Mutating a minibinder against a HicA family toxin

The target was an addiction module toxin of the HicA family, from Microbacteriaceae.

Target sequence: MVKEVKQREVERVLAAEGWILARTKGGHNVWKSPDGESLAIPTHGTVSPGVVRQVLKRVPGAPERWR

Starting minibinder: SRLFRAFVRRLVRVVLKYVSDRAGRRRALRAAGSVSEKESPGYVVYKQLDAVDKYLSDEDWNKLVRELNQAAMDYMAANQ

Predicted starting complex, target first:
């Protein structure tokens, strides 16, 4: 079962996988992959399981322990 | 190259603006010395963030992430 994850931990993973923070919009950080995909990460400290599932789906290097 | 070295110096300058702890600053400098132009700019940013993560408040983390990623975007634009 996917649980919430701290914002900093999610963003560290995105950075490690080569994503770049392109802008902040509406309380979210919008990250871009080298392939042009976008992910919006909430900036209020934690990331809901729904968003974590999107990271797991789109970011192959995301930690298995988040599942 | 000169552009890559300038990029790395900018990252360090920005990090030292937010990290005052002597051990944290030492870690930032060591991370900057370990980077290669062959690594992606995003990963070079990550090495800095990883080196200083425990020395940052959540608020400063958000500011640092934005500033370091802007440096990476500027470097990529100039290095085309």
């Amino acid at each position: 079962m996917v649980k919430e994850v701290k914002q900093r931990e999610v963003e560290r993973v995105l950075a490690a996988e080569g994503w770049i923070l392109a802008r902040t919009k509406g309380g979210h950080n919008v990250w871009k992959s080298p392939d042009g995909e976008s992910l919006a990460i909430p900036t209020h400290g934690t990331v809901s399981p729904g968003v974590v599932r999107q990271v797991l789906k789109r970011v192959p290097g995301a930690p298995e322990r988040w599942r | 190259s000169r552009l890559f070295r300038a990029f790395v110096r900018r990252l360090v300058r920005v990090v030292l603006k937010y990290v005052s702890d002597r051990a944290g600053r030492r870690r930032a400098l060591r991370a900057a010395g370990s980077v290669s132009e062959k690594e992606s700019p995003g990963y070079v940013v990550y090495k800095q963030l990883d080196a200083v993560d425990k020395y940052l408040s959540d608020e400063d983390w958000n500011k640092l992430v934005r500033e370091l990623n802007q440096a990476a975007m500027d470097y990529m634009a100039a290095n085309q």

All structures were models, and effects on binding were predicted by scoring their interfaces, not measured.

(1) S40Y/V65S/N69V made the modelled interaction far weaker than that of the starting design. On binder helix 4, Val65 had packed against target Leu21 and Trp31, while Asn69 had rested on target Ile20 and Leu21 and hydrogen-bonded to the Leu21 backbone. Ser40, in a binder loop, had only grazed target Gly18. The mutant could not be placed reliably; lost packing and a lost hydrogen bond were both plausible causes.

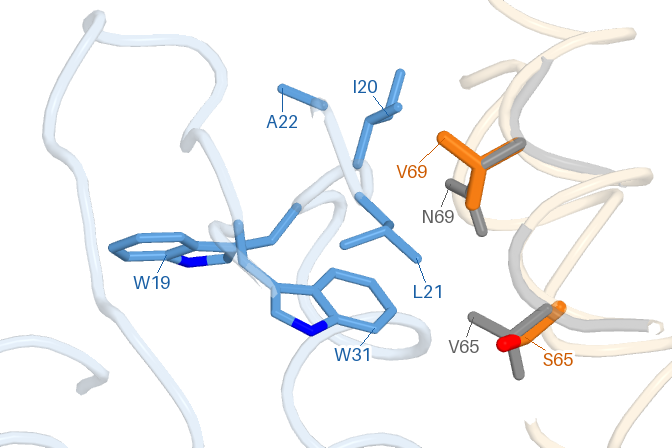
N69V and V65S laid onto the earlier pose, with old side chains gray, new ones orange and target residues, including Ile20, Leu21 and Trp31, blue. In every panel, a dashed line is a polar contact in that particular model; the description keeps to bonds found in a majority of the models.

(2) V65I/N69R/M73H was far inferior to the starting design by the score, and gave no trustworthy binding mode. It enlarged two binder side chains beside target Leu21 and replaced binder Met73, which had lain against target Ala22. Crowding along this target strand was possible, but no single mutation could be blamed.

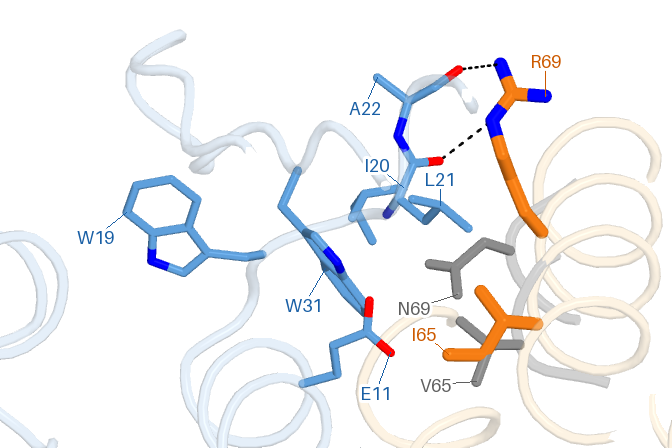
N69R and V65I near target Ile20, Leu21 and Trp31.

(3) D50E/L56I/N69E left the modelled interaction essentially unchanged and was not kept. Binder Glu69 preserved the hydrogen bond to the target Leu21 backbone and also reached target Trp31. Binder Ile56 kept its backbone bond to target Arg8, and binder Asn62 gained a bond to the backbone of target Thr43. On binder helix 3, however, Glu50 lost the salt bridge to target Arg12, so gains and losses may have cancelled.

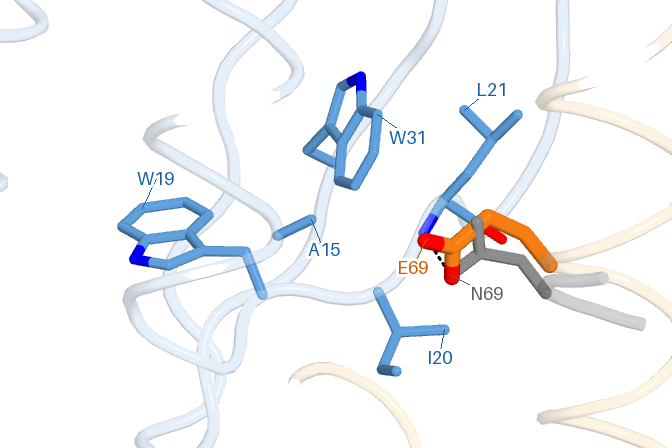
N69E with target Ile20, Leu21 and Trp31.

(4) With D53Y/W61D/N69L, the modelled interaction became much weaker and the binder's placement uncertain. Binder loop residue Asp53 had formed a salt bridge with target Arg8, and Trp61 on binder helix 4 had packed across target Arg8, Glu11 and Arg12. A complementary charge, a broad ring and the polar group at position 69 all went at once.

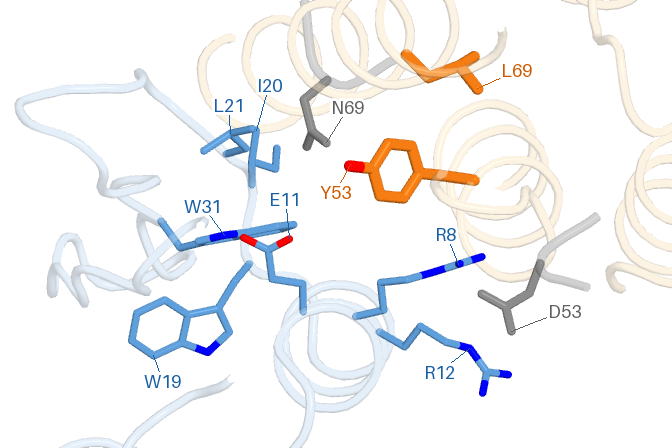
D53Y and N69L laid onto the earlier pose, with target Arg8, Arg12, Ile20 and Leu21.

(5) L16G/W61F/N69T scored as far inferior, with no dependable pose. Binder Leu16 had made no consistent target contact, but glycine could have destabilized helix 1. The other mutations shrank the ring facing target Arg8 and Arg12 and shortened the reach toward the target Leu21 backbone; their effects could not be separated.

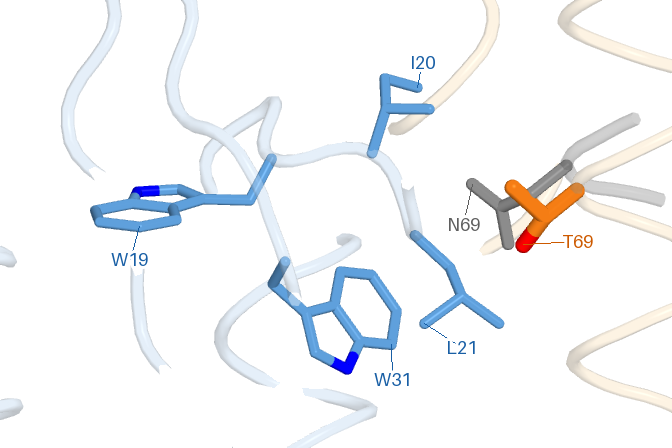
N69T beside target Ile20, Leu21 and Trp31.

(6) Y46D weakened the modelled interaction. Tyr46 on binder helix 3 had covered target Ala15 and Ala16, a small nonpolar patch on a helix. The mutant's contacts were uncertain, but a short, charged aspartate was presumably a poor cover for two methyl groups.

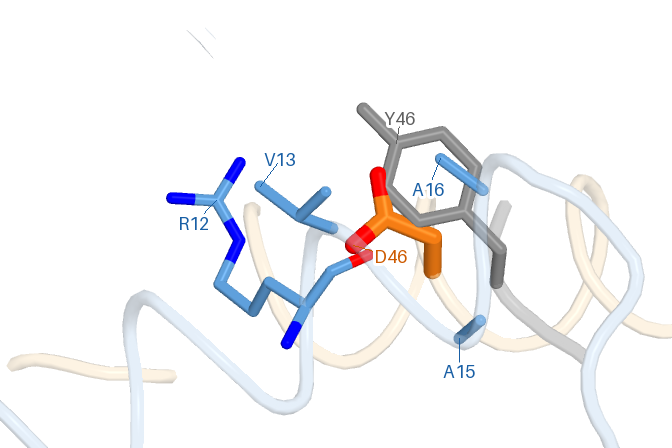
Y46D with target Arg12, Ala15 and Ala16.

(7) W61Q was inferior by the score and left the pose unresolved. This mutation isolated binder Trp61, suggesting that its flat ring offered the long side chains of target Arg8, Glu11 and Arg12 a surface that flexible glutamine could not.

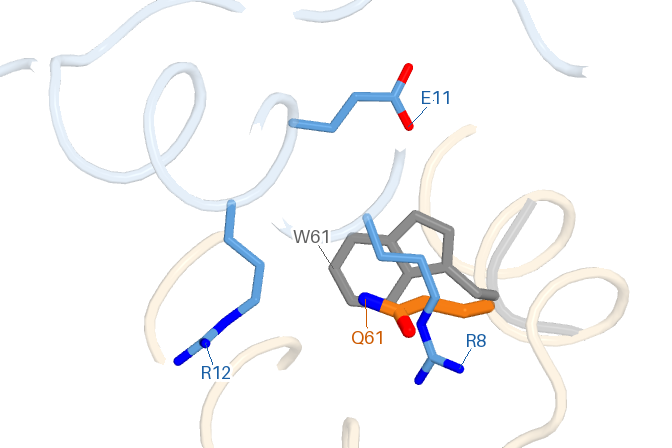
W61Q laid onto the earlier pose, beside target Arg8, Glu11 and Arg12.

(8) After R66N, the modelled interaction was weaker. Arg66 on binder helix 4 had leaned on target Leu21 and hydrogen-bonded to target Thr24. Asparagine was probably too short to do the same, although no reliable pose emerged to confirm this.

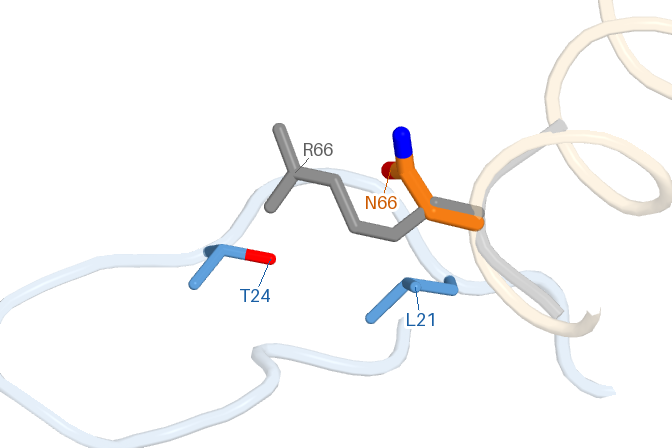
R66N with target Leu21 and Thr24.

(9) V65T made the modelled interaction far stronger, and this mutant became the current lead. Binder Val65 had packed against target Leu21 and Trp31, whereas Thr65 retained only the Trp31 contact. Threonine keeps valine's branched shape while exchanging a methyl for a hydroxyl, but no new hydrogen bond appeared, and the contacts did not explain the gain.

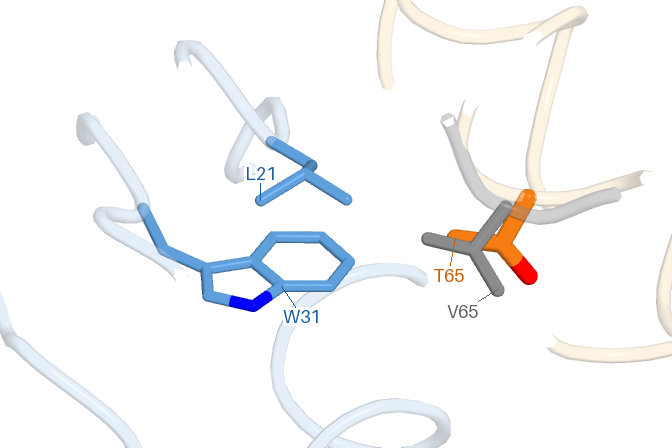
V65T beside target Leu21 and Trp31.

(10) P41A/G42A/M73F was far inferior to the current lead by the score, with no credible placement. On binder helix 3, Pro41 had brushed target Ile20, and Gly42 had lightly touched target Ala15 and Gly18 through Ile20. An added methyl at that close approach might have clashed, as might a rigid ring beside target Ala22.

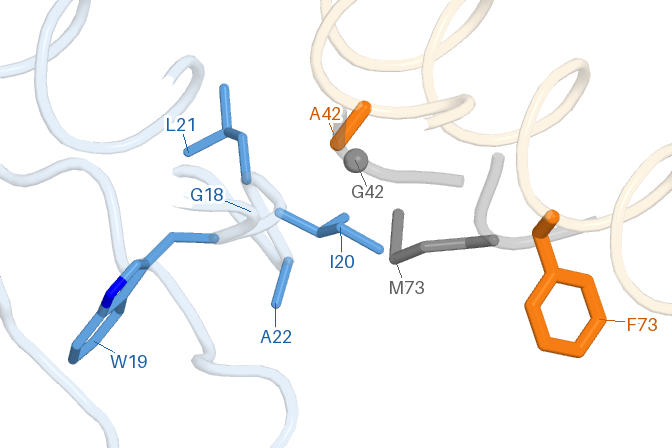
G42A and M73F with target Gly18 through Ala22.

(11) A72P greatly weakened the modelled interaction and left the binding mode in doubt. Binder Ala72 had only skimmed target Ile20, so the likelier cause was distortion of binder helix 4, since proline lacks the amide hydrogen needed for helical bonding.

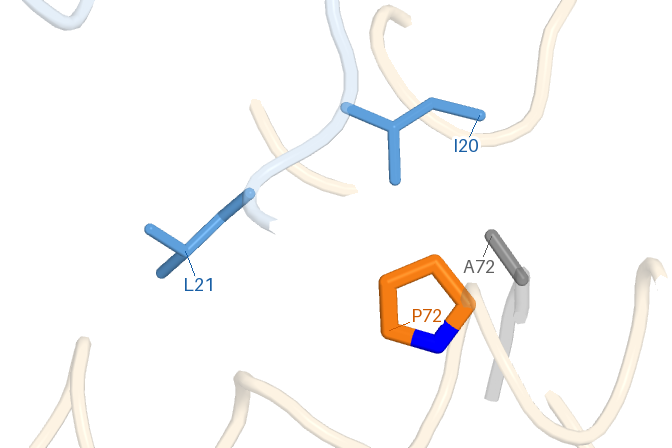
A72P near target Ile20 and Leu21.

(12) M73R proved far inferior by the score. It replaced the binder's nonpolar contact with target Ala22 by a long, charged side chain. Arginine was apparently not accommodated in this background, but without a reliable pose the reason remained open.

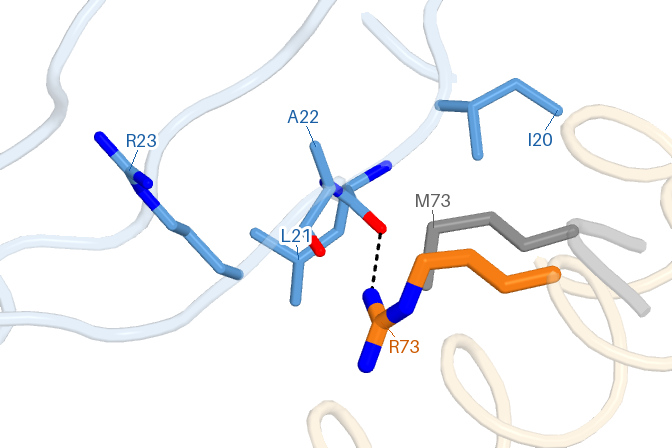
M73R with target Ile20 through Arg23.

(13) N69S strengthened the modelled interaction and joined V65T in the current lead. Binder Ser69 kept both the packing against target Leu21 and the hydrogen bond to its backbone, but gave up target Ile20. Binder Met73 picked up that contact, and binder Thr65 and Arg66 settled against target Leu21. The smaller side chain may have let helix 4 sit more snugly on the target strand.

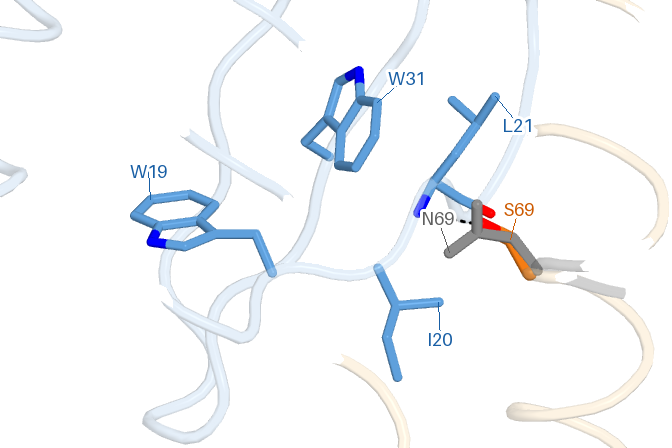
N69S beside target Ile20, Leu21 and Trp31.

(14) V8I/Y43R/M73R scored about level with the current lead and was not carried forward. Binder Arg43 replaced tyrosine's glancing contacts with a hydrogen bond to the backbone of target Ala16. Binder Arg73 bonded to the target Leu21 backbone and still touched target Ala22, but not Ile20, while binder Thr65 lost its packing against Leu21. Binder position 8 had no persistent target contact either way. New hydrogen bonds seemed to offset lost packing.

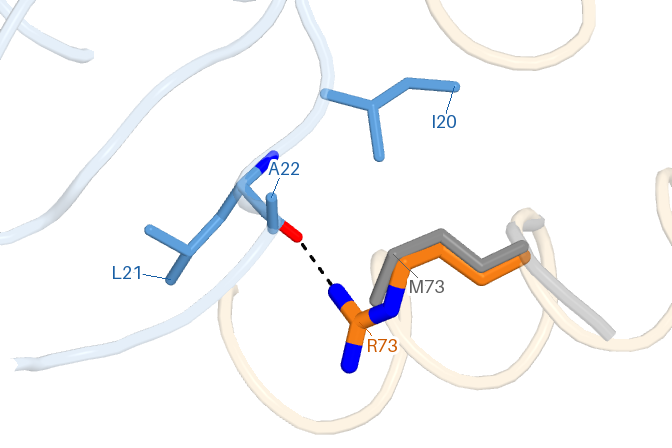
M73R with target Ile20, Leu21 and Ala22.

(15) T65V/M73R/D74E was superior by the score and became the current lead. Binder Val65 packed against target Leu21 and Trp31 as threonine had, and binder Arg73 traded packing on target Ile20 for a bond to the Leu21 backbone. Binder Glu74, like aspartate, made no lasting target contact. Further hydrogen bonds linked the backbones of binder Tyr43 and target Ala15, and joined binder Trp61 to target Glu11 and binder Asn62 to target Gln7. No one mutation could take the credit. Arg73 had been tolerated only alongside Ser69, hinting that serine left it room to reach the strand.

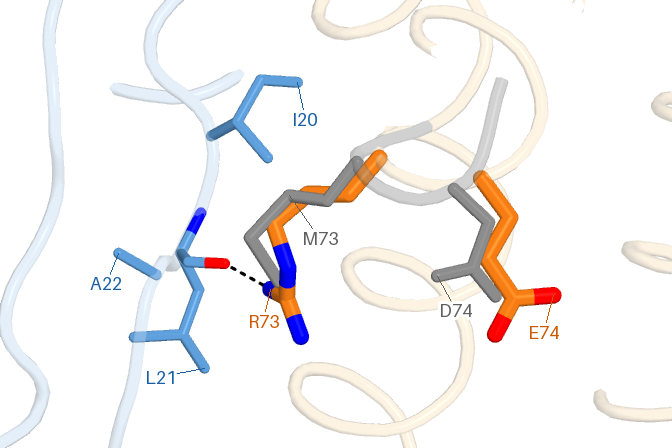
M73R and D74E with target Ile20, Leu21 and Ala22.

(16) E39G made no appreciable difference to the modelled interaction and was not retained. Neither glutamate nor glycine at this binder loop position engaged the target consistently, which probably explained the indifference.

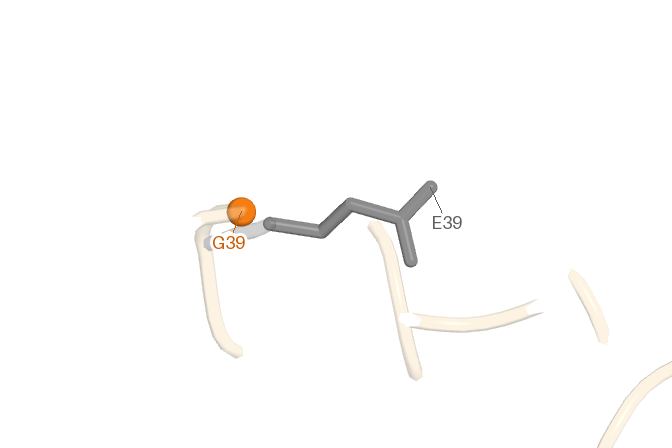
E39G, with no target residue close enough to be drawn.

(17) With W61E, the modelled interaction grew far weaker, and no convincing pose remained. Binder Trp61 had packed against target Arg8 and Arg12 and hydrogen-bonded to target Glu11. Glutamate might seem a match for the arginines, but it supplied neither ring nor donor and could have repelled Glu11.

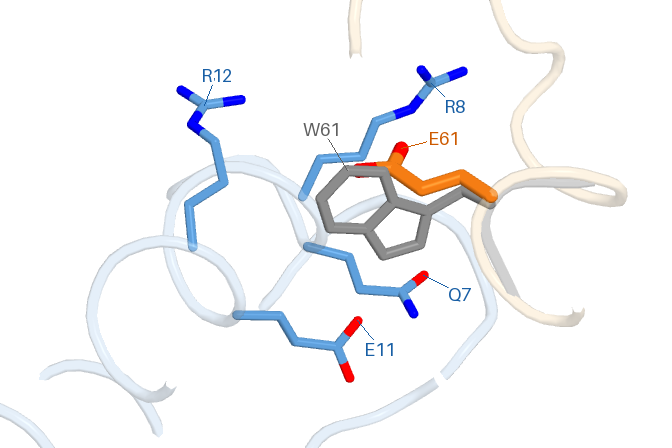
W61E laid onto the earlier pose, with target Gln7, Arg8, Glu11 and Arg12.

(18) W61R was far inferior by the score. The binder shifted, with its Arg61 lying against target Thr24 instead of Arg8 and Arg12, perhaps through charge repulsion. Binder Tyr43 lost its backbone bond to target Ala15, and both it and Tyr46 left target Ala16. New contacts, including hydrogen bonds from binder Ser40 to the Ala15 backbone and from Tyr46 to target Glu11, did not compensate.

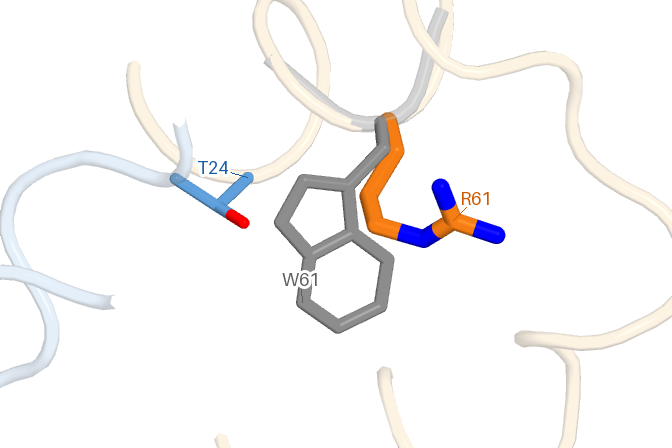
W61R beside target Thr24, with the old binder laid onto the new pose.

The best design was mutant 15, far superior to the start by the score and with a confidently predicted interface. Its net mutations were N69S/M73R/D74E, position 65 having returned to valine.

Final minibinder: SRLFRAFVRRLVRVVLKYVSDRAGRRRALRAAGSVSEKESPGYVVYKQLDAVDKYLSDEDWNKLVRELSQAAREYMAANQ

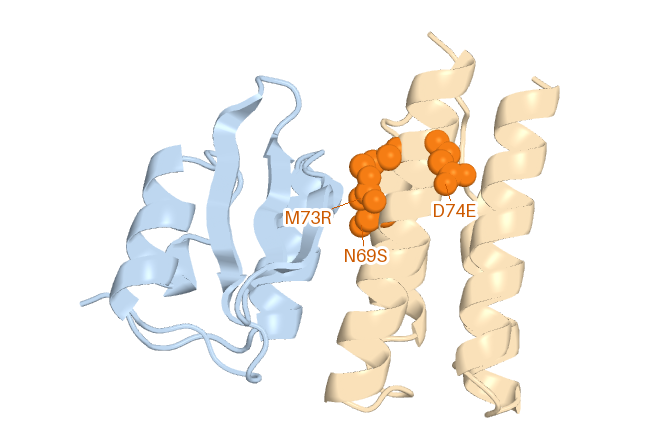
The whole final complex, with the target pale blue, the binder pale orange and side chains that differ from the start as orange spheres.

Against the target helix, the predictions favored aromatic side chains flanked by acids. Binder Trp61 covered target Arg8 and Arg12 and bonded to Glu11, and every mutant that replaced it was inferior. Binder Tyr46 covered target Ala15 and Ala16, with Tyr43 alongside. Binder Asp50, Asp53 and Asp58 paired with the two target arginines, although none was tested alone.

Along the target strand from Ile20 to Ala22, the predictions favored an unbroken binder helix 4 with compact, branched valine or threonine at 65, a long arginine at 66 and a small serine at 69. Binder Ala72 and Met76 supplied nonpolar packing against target Ile20. Binder position 73 accepted methionine or, in designs carrying Ser69, an arginine bonded to the target backbone. The predictions argued against a charge of either sign at 61, aspartate at 46, asparagine at 66 and proline at 72, and against judging a mutation from one background alone.